Fitting a nanobody to a DUF6233 domain-containing protein

This site on a DUF6233 domain-containing protein poses a problem of mixed chemistry. Greasy side chains from a helix, a strand and several loops lie among charged residues and exposed backbone, so a binder has to cover nonpolar surface while accommodating groups that normally face water. Every structure and binding outcome described here is a computed prediction, with nothing measured in the laboratory.

Target sequence: MTPARAASRPRGRRCWRRTGRWRWLRWQLGQVQKRIRDLEEQERAALRWKIQPKTPTSAALLHRGDCGLYQAQIGFIDQDYALVAVTMPDIELCEACRPDIGLGQE

Starting nanobody: QVQLQESGGGLVQAGGSLRLSCAASRSLSGPGFLNWYRQPPGMQRELVATITGDGGTNYADSVKGRFTISRDRARNTVYLQMNSLKPEDTGVYYCNAEEFDIGDRGIYDYWGQGTQVTVSS

Predicted complex (target, then binder):
Amino acid sequence: MTPARAASRPRGRRCWRRTGRWRWLRWQLGQVQKRIRDLEEQERAALRWKIQPKTPTSAALLHRGDCGLYQAQIGFIDQDYALVAVTMPDIELCEACRPDIGLGQE
Amino acid sequence: QVQLQESGGGLVQAGGSLRLSCAASRSLSGPGFLNWYRQPPGMQRELVATITGDGGTNYADSVKGRFTISRDRARNTVYLQMNSLKPEDTGVYYCNAEEFDIGDRGIYDYWGQGTQVTVSS
Repeated sequence: MTPARAASRPRGRRCWRRTGRWRWLRWQLGQVQKRIRDLEEQERAALRWKIQPKTPTSAALLHRGDCGLYQAQIGFIDQDYALVAVTMPDIELCEACRPDIGLGQE
Repeated sequence: QVQLQESGGGLVQAGGSLRLSCAASRSLSGPGFLNWYRQPPGMQRELVATITGDGGTNYADSVKGRFTISRDRARNTVYLQMNSLKPEDTGVYYCNAEEFDIGDRGIYDYWGQGTQVTVSS
């Protein structure tokens, strides 16, 4: 006589298991979102220029956005600003990345 | 044409914290560099931290992990949060703005008057 239903399976342990699965999925989404942001930053850097600010003892320097010698990710400017920057006497051009080469090319 | 006003300096014991503020009279053109410099006693002025209009930051190696530069865009104010202060952090802290003005074809420097930070043992 075993209409004895095993209504014996409350899913308490499944509850924490489902919570663990959602934490794992949330973590994966975060990793993908970070990758997207990193790629977008790299793309913007490659398509832009940046100005290394002057100091009391040195002039400002114009670099390509992906310059290997000046890797700080600050001071980005677009092409319109860069075209003016190369004409300004107070801004020097980085000799390593030659930011003036290719300016104005579409 | 930009007025900079620092505040928040003072005397603090080693390991303590201070928050410096720099209020700018307007927003800056171009990248809009806002810098904190410091001048230790008997030494030359040195760059501590930079923030730009797009939120990029950069720090001197001696302060990385201890100092944080931030901004309040609505109030044209830049902050330097200084934690885990050491006696070697003692000096006059200056706010500096560097404006790249494409319309004027000029780079303009603006300096505050400085605020003293003294870290005692």

Residues are numbered sequentially along each chain, without an antibody numbering scheme. The binder's CDR3 loop reaches target Ile51, Lys54 and the stretch from Tyr81 to Ile91. CDR1 lies over target Pro53 and Gly75, and CDR2 meets target Ile74. This design is the current lead until a candidate improves on it.

Following F100T, the binder is predicted to bind the target more weakly. Phe100 in CDR3 nestles among target Ile51, Tyr81, Ala85, Met88 and Ile91. Threonine is probably too small to fill that space, although the candidate has no reliable bound structure to confirm this.

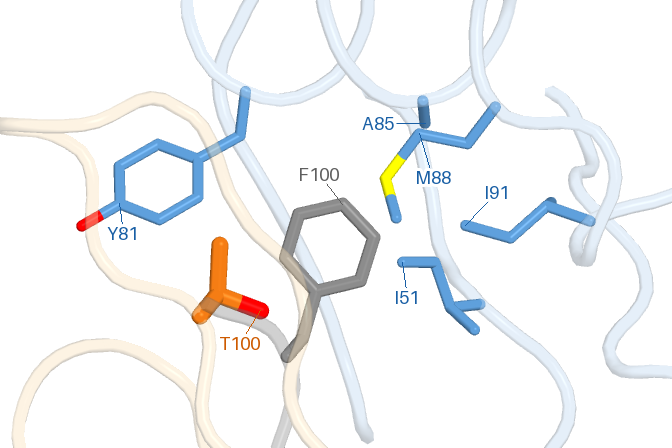
F100T with target Ile51, Tyr81, Ala85, Met88 and Ile91, showing the old side chain in gray, the new in orange and target residues in blue. Here and below, any dashes link polar atoms that lie close in one sampled model; the description keeps to bonds found in a majority of the models.

Following F100P, the modelled complex is less stable. No clear binding geometry emerges, but proline removes the same aromatic ring and may also distort the CDR3 backbone.

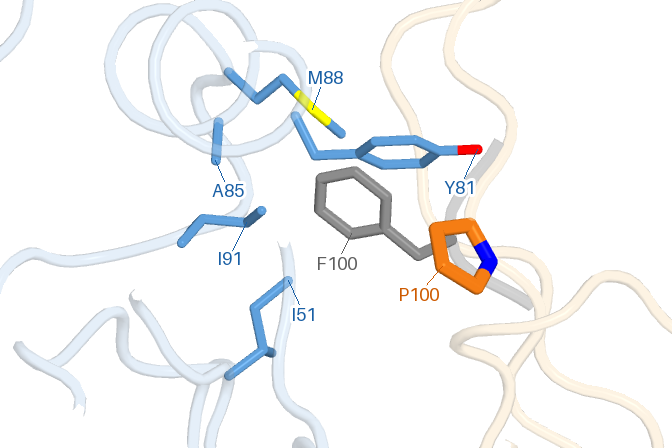
F100P overlaid on the current lead's pose, with target Ile51, Tyr81, Ala85, Met88 and Ile91.

Against the target, the T50Y candidate is predicted to perform worse than the current lead. Thr50 in CDR2 rests against target Ile74. The tyrosine cannot be placed with confidence, and its bulk may crowd that contact.

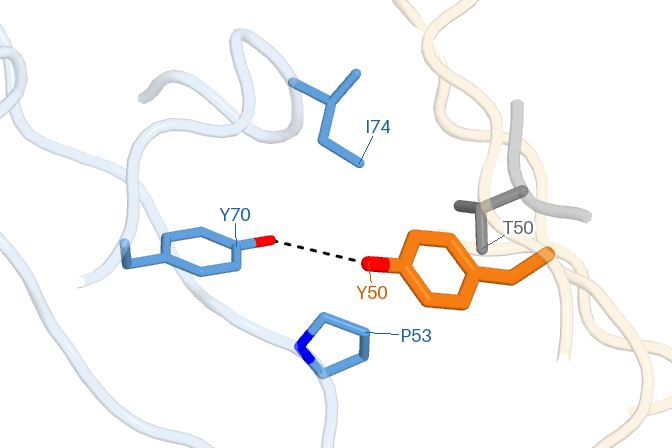
T50Y with target Pro53, Tyr70 and Ile74.

G56L is expected to give a poorer binder than the current lead. Gly56 in CDR2 only grazes target Gln73 and Ile74. Leucine's contacts are uncertain, though the loop may need a backbone shape that glycine adopts more easily.

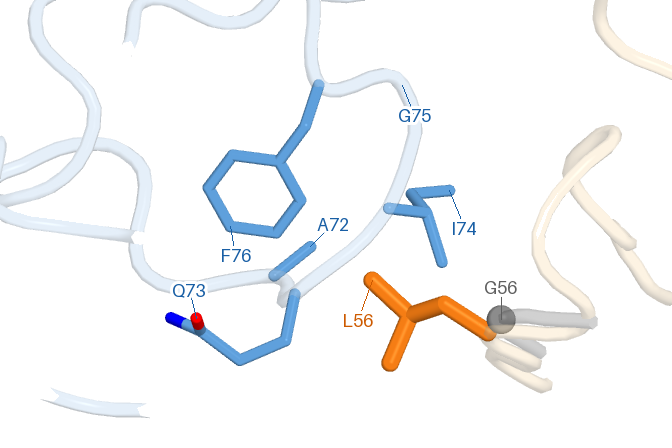
G56L overlaid on the current lead's pose, with target Ala72 through Phe76.

With R105F, predicted binding is weaker. Arg105 in CDR3 leans on target Val84 and hydrogen-bonds to target Thr87. A phenyl ring cannot make that bond, which may matter, but the new arrangement is unresolved.

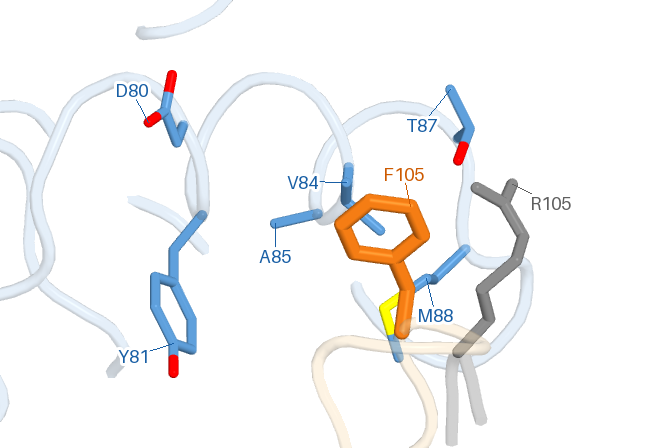
R105F overlaid on the current lead's pose, near target Val84, Thr87 and Met88.

Following D54Y and F100H together, the computed complex is less stable. Asp54 in CDR2 has no consistent partner, while histidine brings a smaller, more polar ring to Phe100's greasy surroundings. The candidate has no dependable pose, and the two effects cannot be separated.

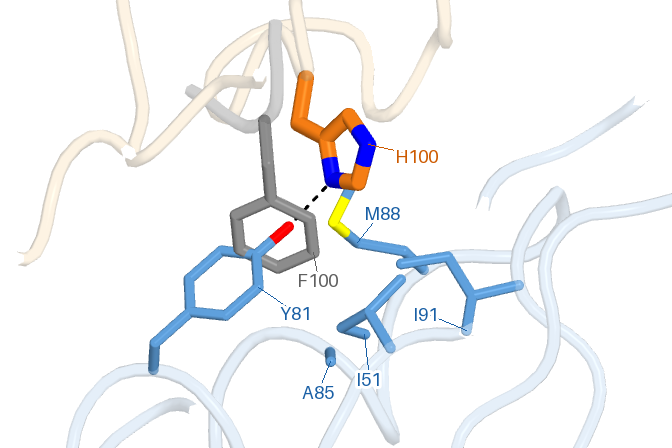
F100H with target Ile51, Tyr81, Ala85, Met88 and Ile91.

The I107L candidate is predicted to fare worse than the current lead. Ile107 in CDR3 touches target Met88 and Ile91. Leucine is similarly greasy, so side-chain branching may matter here, though its placement is uncertain.

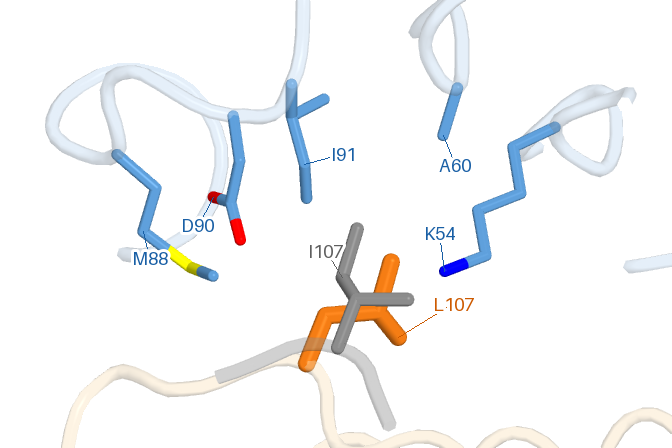
I107L with target Lys54, Ala60, Met88, Asp90 and Ile91.

F33N with F100L is expected to make a poorer binder. Phe33 in CDR1 covers target Ile51, Pro53 and Gly75, sharing Ile51 with the binder's Phe100. Both rings disappear and no convincing complex is found, so neither substitution can be blamed alone.

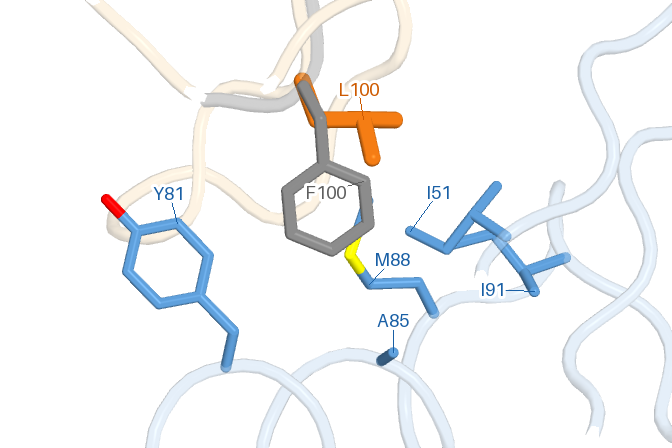
F100L overlaid on the current lead's pose, with target Ile51, Tyr81, Ala85, Met88 and Ile91.

Following T50Y and E98D, the binder is predicted to hold the target more weakly. Glu98 in CDR3 lies against target Pro53 and Lys54 and hydrogen-bonds to the lysine's backbone. The new contacts are unknown, and since T50Y is unfavorable alone, this pair says little about aspartate.

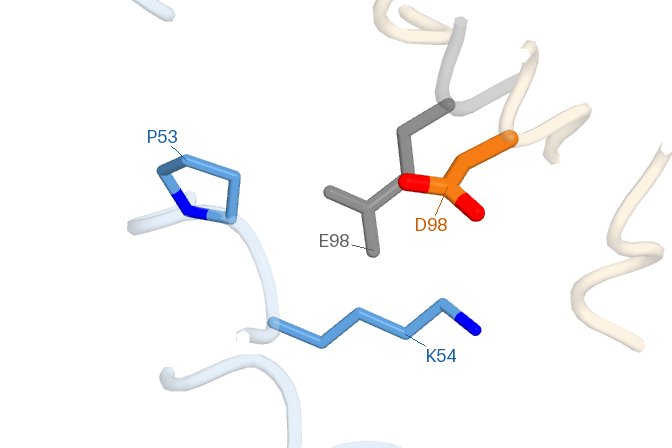
E98D with target Pro53 and Lys54.

With E98D alone, the modelled complex is less stable. Aspartate keeps the charge but is one carbon shorter, so it may fall short of the target's Lys54 backbone. There is no trustworthy pose to check this against.

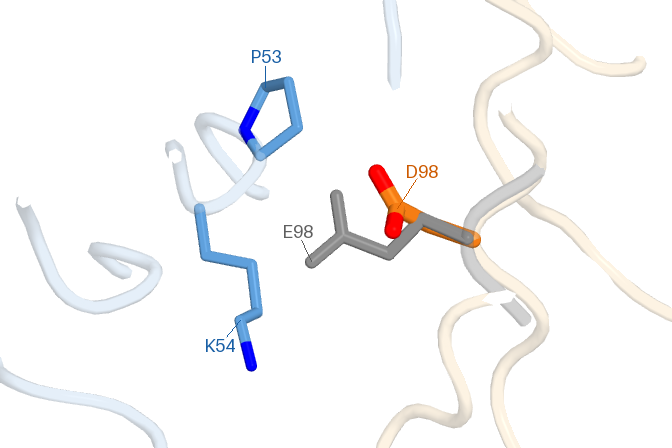
E98D overlaid on the current lead's pose, with target Pro53 and Lys54.

The candidate combining T50G and T52I performs worse than the current lead in the predictions. Both CDR2 threonines touch target Ile74. Glycine removes one side chain and isoleucine makes the other larger and nonpolar, but the geometry is unsettled and either could be responsible.

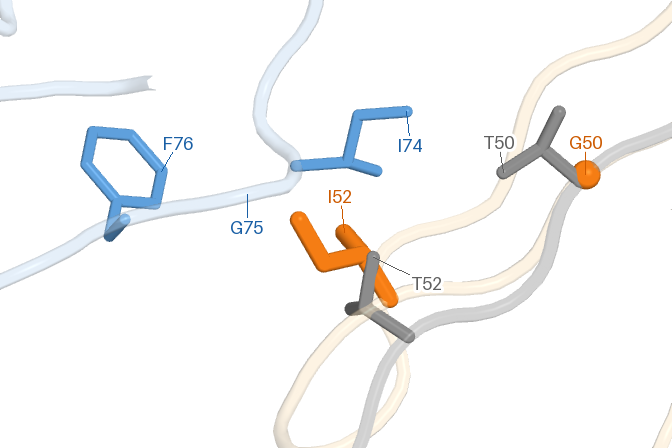
T50G and T52I overlaid on the current lead's pose, with target Ile74, Gly75 and Phe76.

F33I is predicted to yield a poorer binder. A branched side chain probably cannot cover target Ile51, Pro53 and Gly75 as the flat ring does, though its position is not established. The starting design is still the current lead.

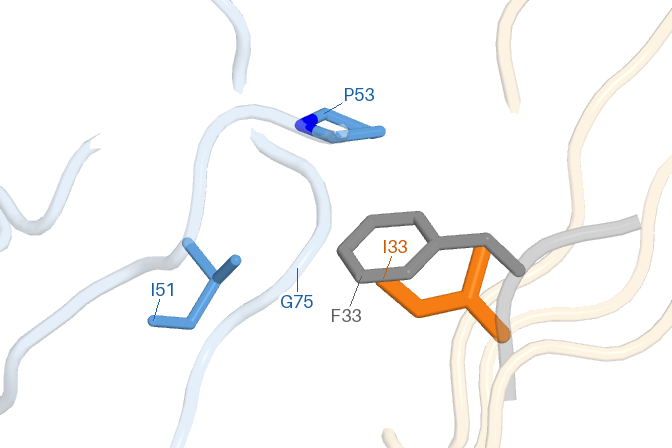
F33I with target Ile51, Pro53 and Gly75.

Following E98Q, the binder is predicted to bind far more strongly. Glutamine keeps glutamate's length, its packing against target Pro53 and Lys54, and its hydrogen bond to the Lys54 backbone. Those unchanged contacts do not explain the gain, but a neutral amide may cost less to withdraw from water than a carboxylate.

Elsewhere, binder Asn58 meets target Ile74, binder Arg105 meets target Met88, and the backbone of binder Phe100 hydrogen-bonds to target Tyr81. The binder also gives up Thr52's packing with Ile74, Ile107's with Met88, and Asp109's salt bridge to target Lys54. This candidate becomes the current lead.

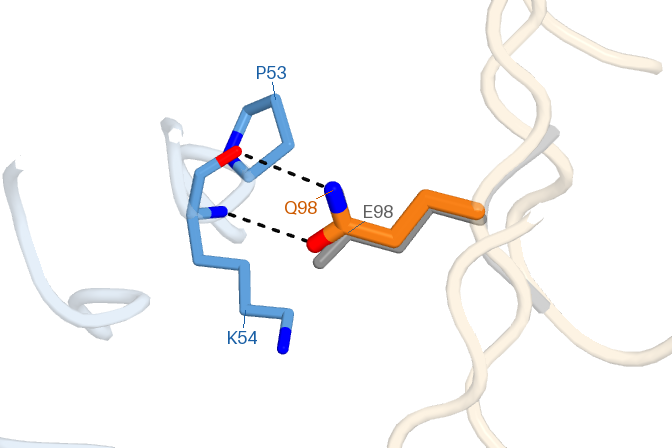
E98Q with target Pro53 and Lys54.

Following F100Y and I102M, the modelled complex is more stable. Tyr100 retains the current lead's packing against target Ile51, Ala60 and Ile91, and hydrogen-bonds to the target's Lys54 backbone, while the bond to Tyr81 is lost. Met102, also in CDR3, keeps isoleucine's contacts with target Tyr81 and Val84 and adds Met88. Binder Asp109 regains its salt bridge, and binder Gln98 eases off target Pro53. Either the added hydroxyl or methionine's flexible reach could help, and both are carried forward in the current lead.

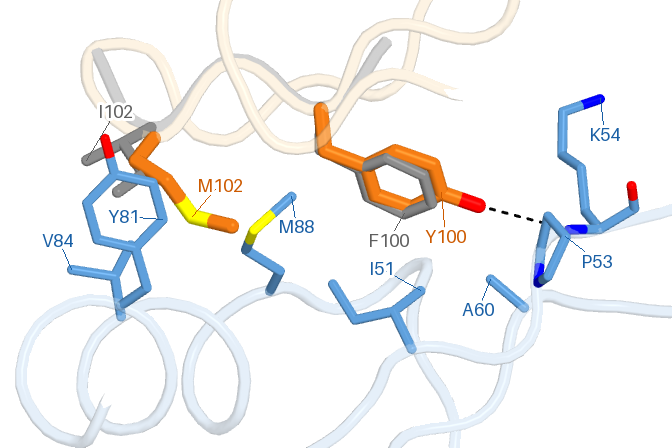
F100Y and I102M with target Ile51, Lys54, Ala60, Tyr81, Val84 and Met88.

Against the target, the N58E candidate is predicted to perform on par with the current lead. This CDR2 position still touches target Ile74 and now reaches Ala72 and hydrogen-bonds to the Gln73 backbone, while binder Thr52 returns to Ile74. The cost of partly burying a charge may cancel these gains, and the substitution is not kept.

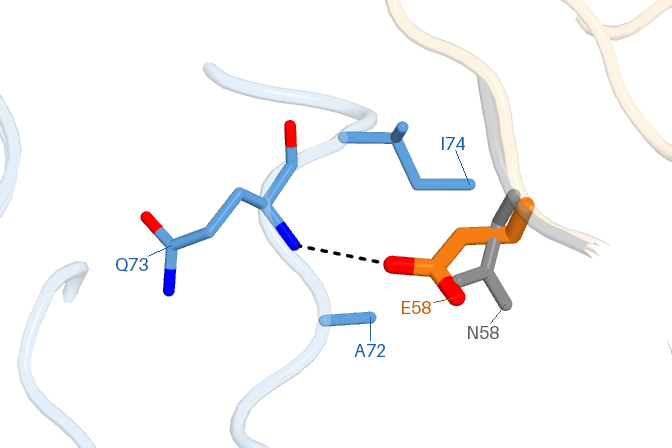
N58E with target Ala72, Gln73 and Ile74.

N58Y with R105A is expected to give a poorer binder than the current lead. Tyr58 only brushes target Ile74, where asparagine sits closely. Ala105 keeps contact with target Met88 but loses Val84 and the hydrogen bond to Thr87. Either change could account for the decline.

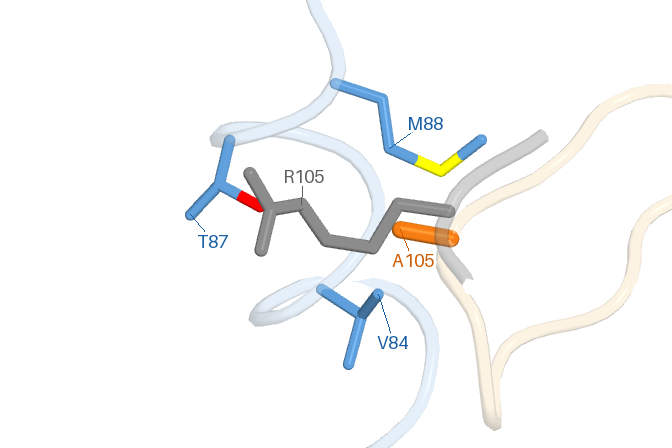
R105A with target Val84, Thr87 and Met88.

Following T57I and M102T, predicted binding is weaker. Position 57 in CDR2 hardly reaches target Ile74 with either side chain. Thr102 holds target Tyr81 and Val84 but loses Met88. Binder Tyr100 trades its bond to target Lys54 for one from its own backbone to Tyr81, and binder Gln98 regains target Pro53. The shorter residue at 102 seems the likelier cause, though it is not tested alone.

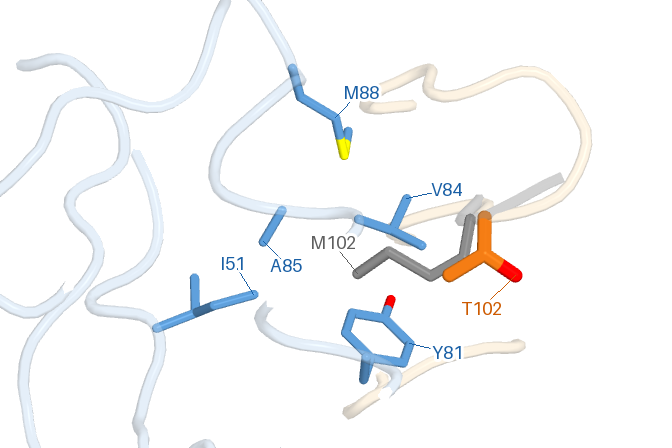
M102T with target Ile51, Tyr81, Val84, Ala85 and Met88.

Following T52D, the computed complex is more stable. In the current lead, Thr52 merely skims target Ile74 and Gly75. Aspartate settles against Ile74 and hydrogen-bonds to the Gly75 backbone. A carboxylate is a good acceptor for a backbone NH, so this probably anchors CDR2 to the target loop. The candidate becomes the current lead.

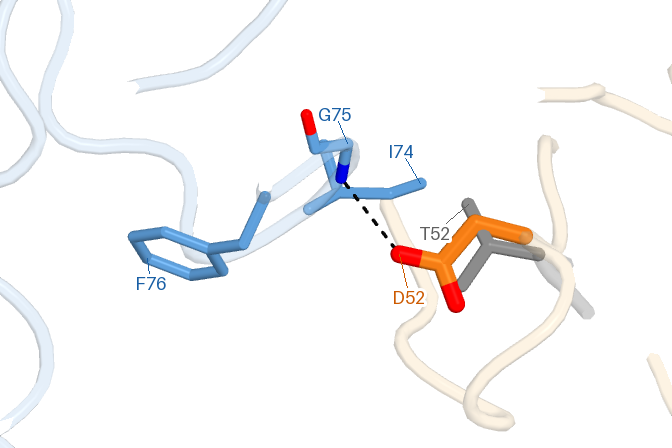
T52D with target Ile74, Gly75 and Phe76.

The Q98W candidate is predicted to perform far worse than the current lead. There, Gln98 touches target Pro53 and bonds to the Lys54 backbone, whereas tryptophan lies against target Ile51 and Ala60. Binder Tyr100 loses Ala60 and its own bond to Lys54, and binder Met102 loses target Met88. The large ring appears to displace its neighbors. A new bond from binder framework Tyr37 to the Lys54 backbone, and contact between binder Ile107 and Met88, do not compensate.

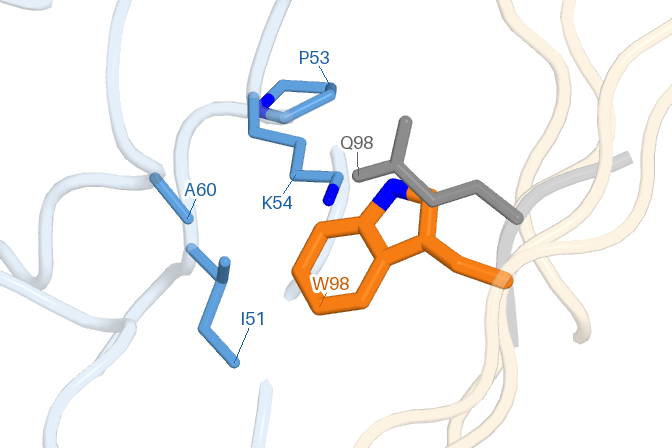
Q98W with target Ile51, Pro53, Lys54 and Ala60.

The best design overall carries T52D, E98Q, F100Y and I102M. It is predicted to bind far better than the starting nanobody, and its interface is modelled with confidence.

Final nanobody: QVQLQESGGGLVQAGGSLRLSCAASRSLSGPGFLNWYRQPPGMQRELVATIDGDGGTNYADSVKGRFTISRDRARNTVYLQMNSLKPEDTGVYYCNAQEYDMGDRGIYDYWGQGTQVTVSS

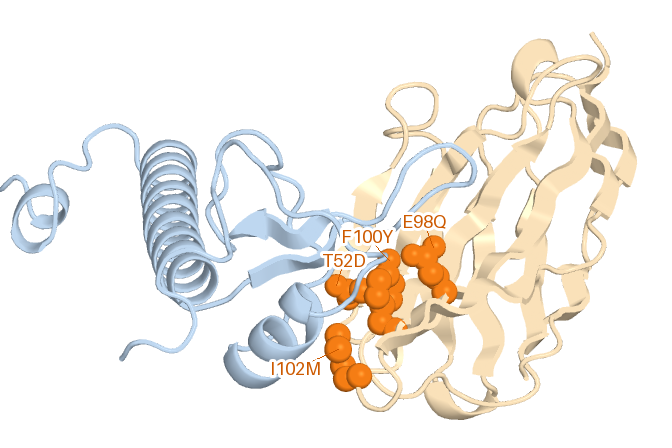
The whole final complex, with the target in pale blue, the binder in pale orange and the side chains that differ from the start as orange spheres.

For this target, the predictions favor nonpolar packing combined with hydrogen bonds to exposed loop backbone. Binder position 98 does best with glutamine, which is neutral and long enough to reach the backbone of target Lys54. Position 100 favors a large aromatic ring against target Ile51 and Ile91, and the best pairing tried is tyrosine there with methionine at 102, spanning target Tyr81, Val84 and Met88. Position 52 favors aspartate, an acceptor for the target's Gly75 backbone.

Around these, the predictions favor keeping the binder's flat Phe33, compact Thr50, flexible Gly56, hydrogen-bonding Arg105 and branched Ile107, while its Asp109 pairs with target Lys54 in the final model. They argue against an acid or a bulky ring at 98, a small residue or proline at 100, and tyrosine at 50. Extra contacts alone, like those of glutamate at 58, need not improve predicted binding.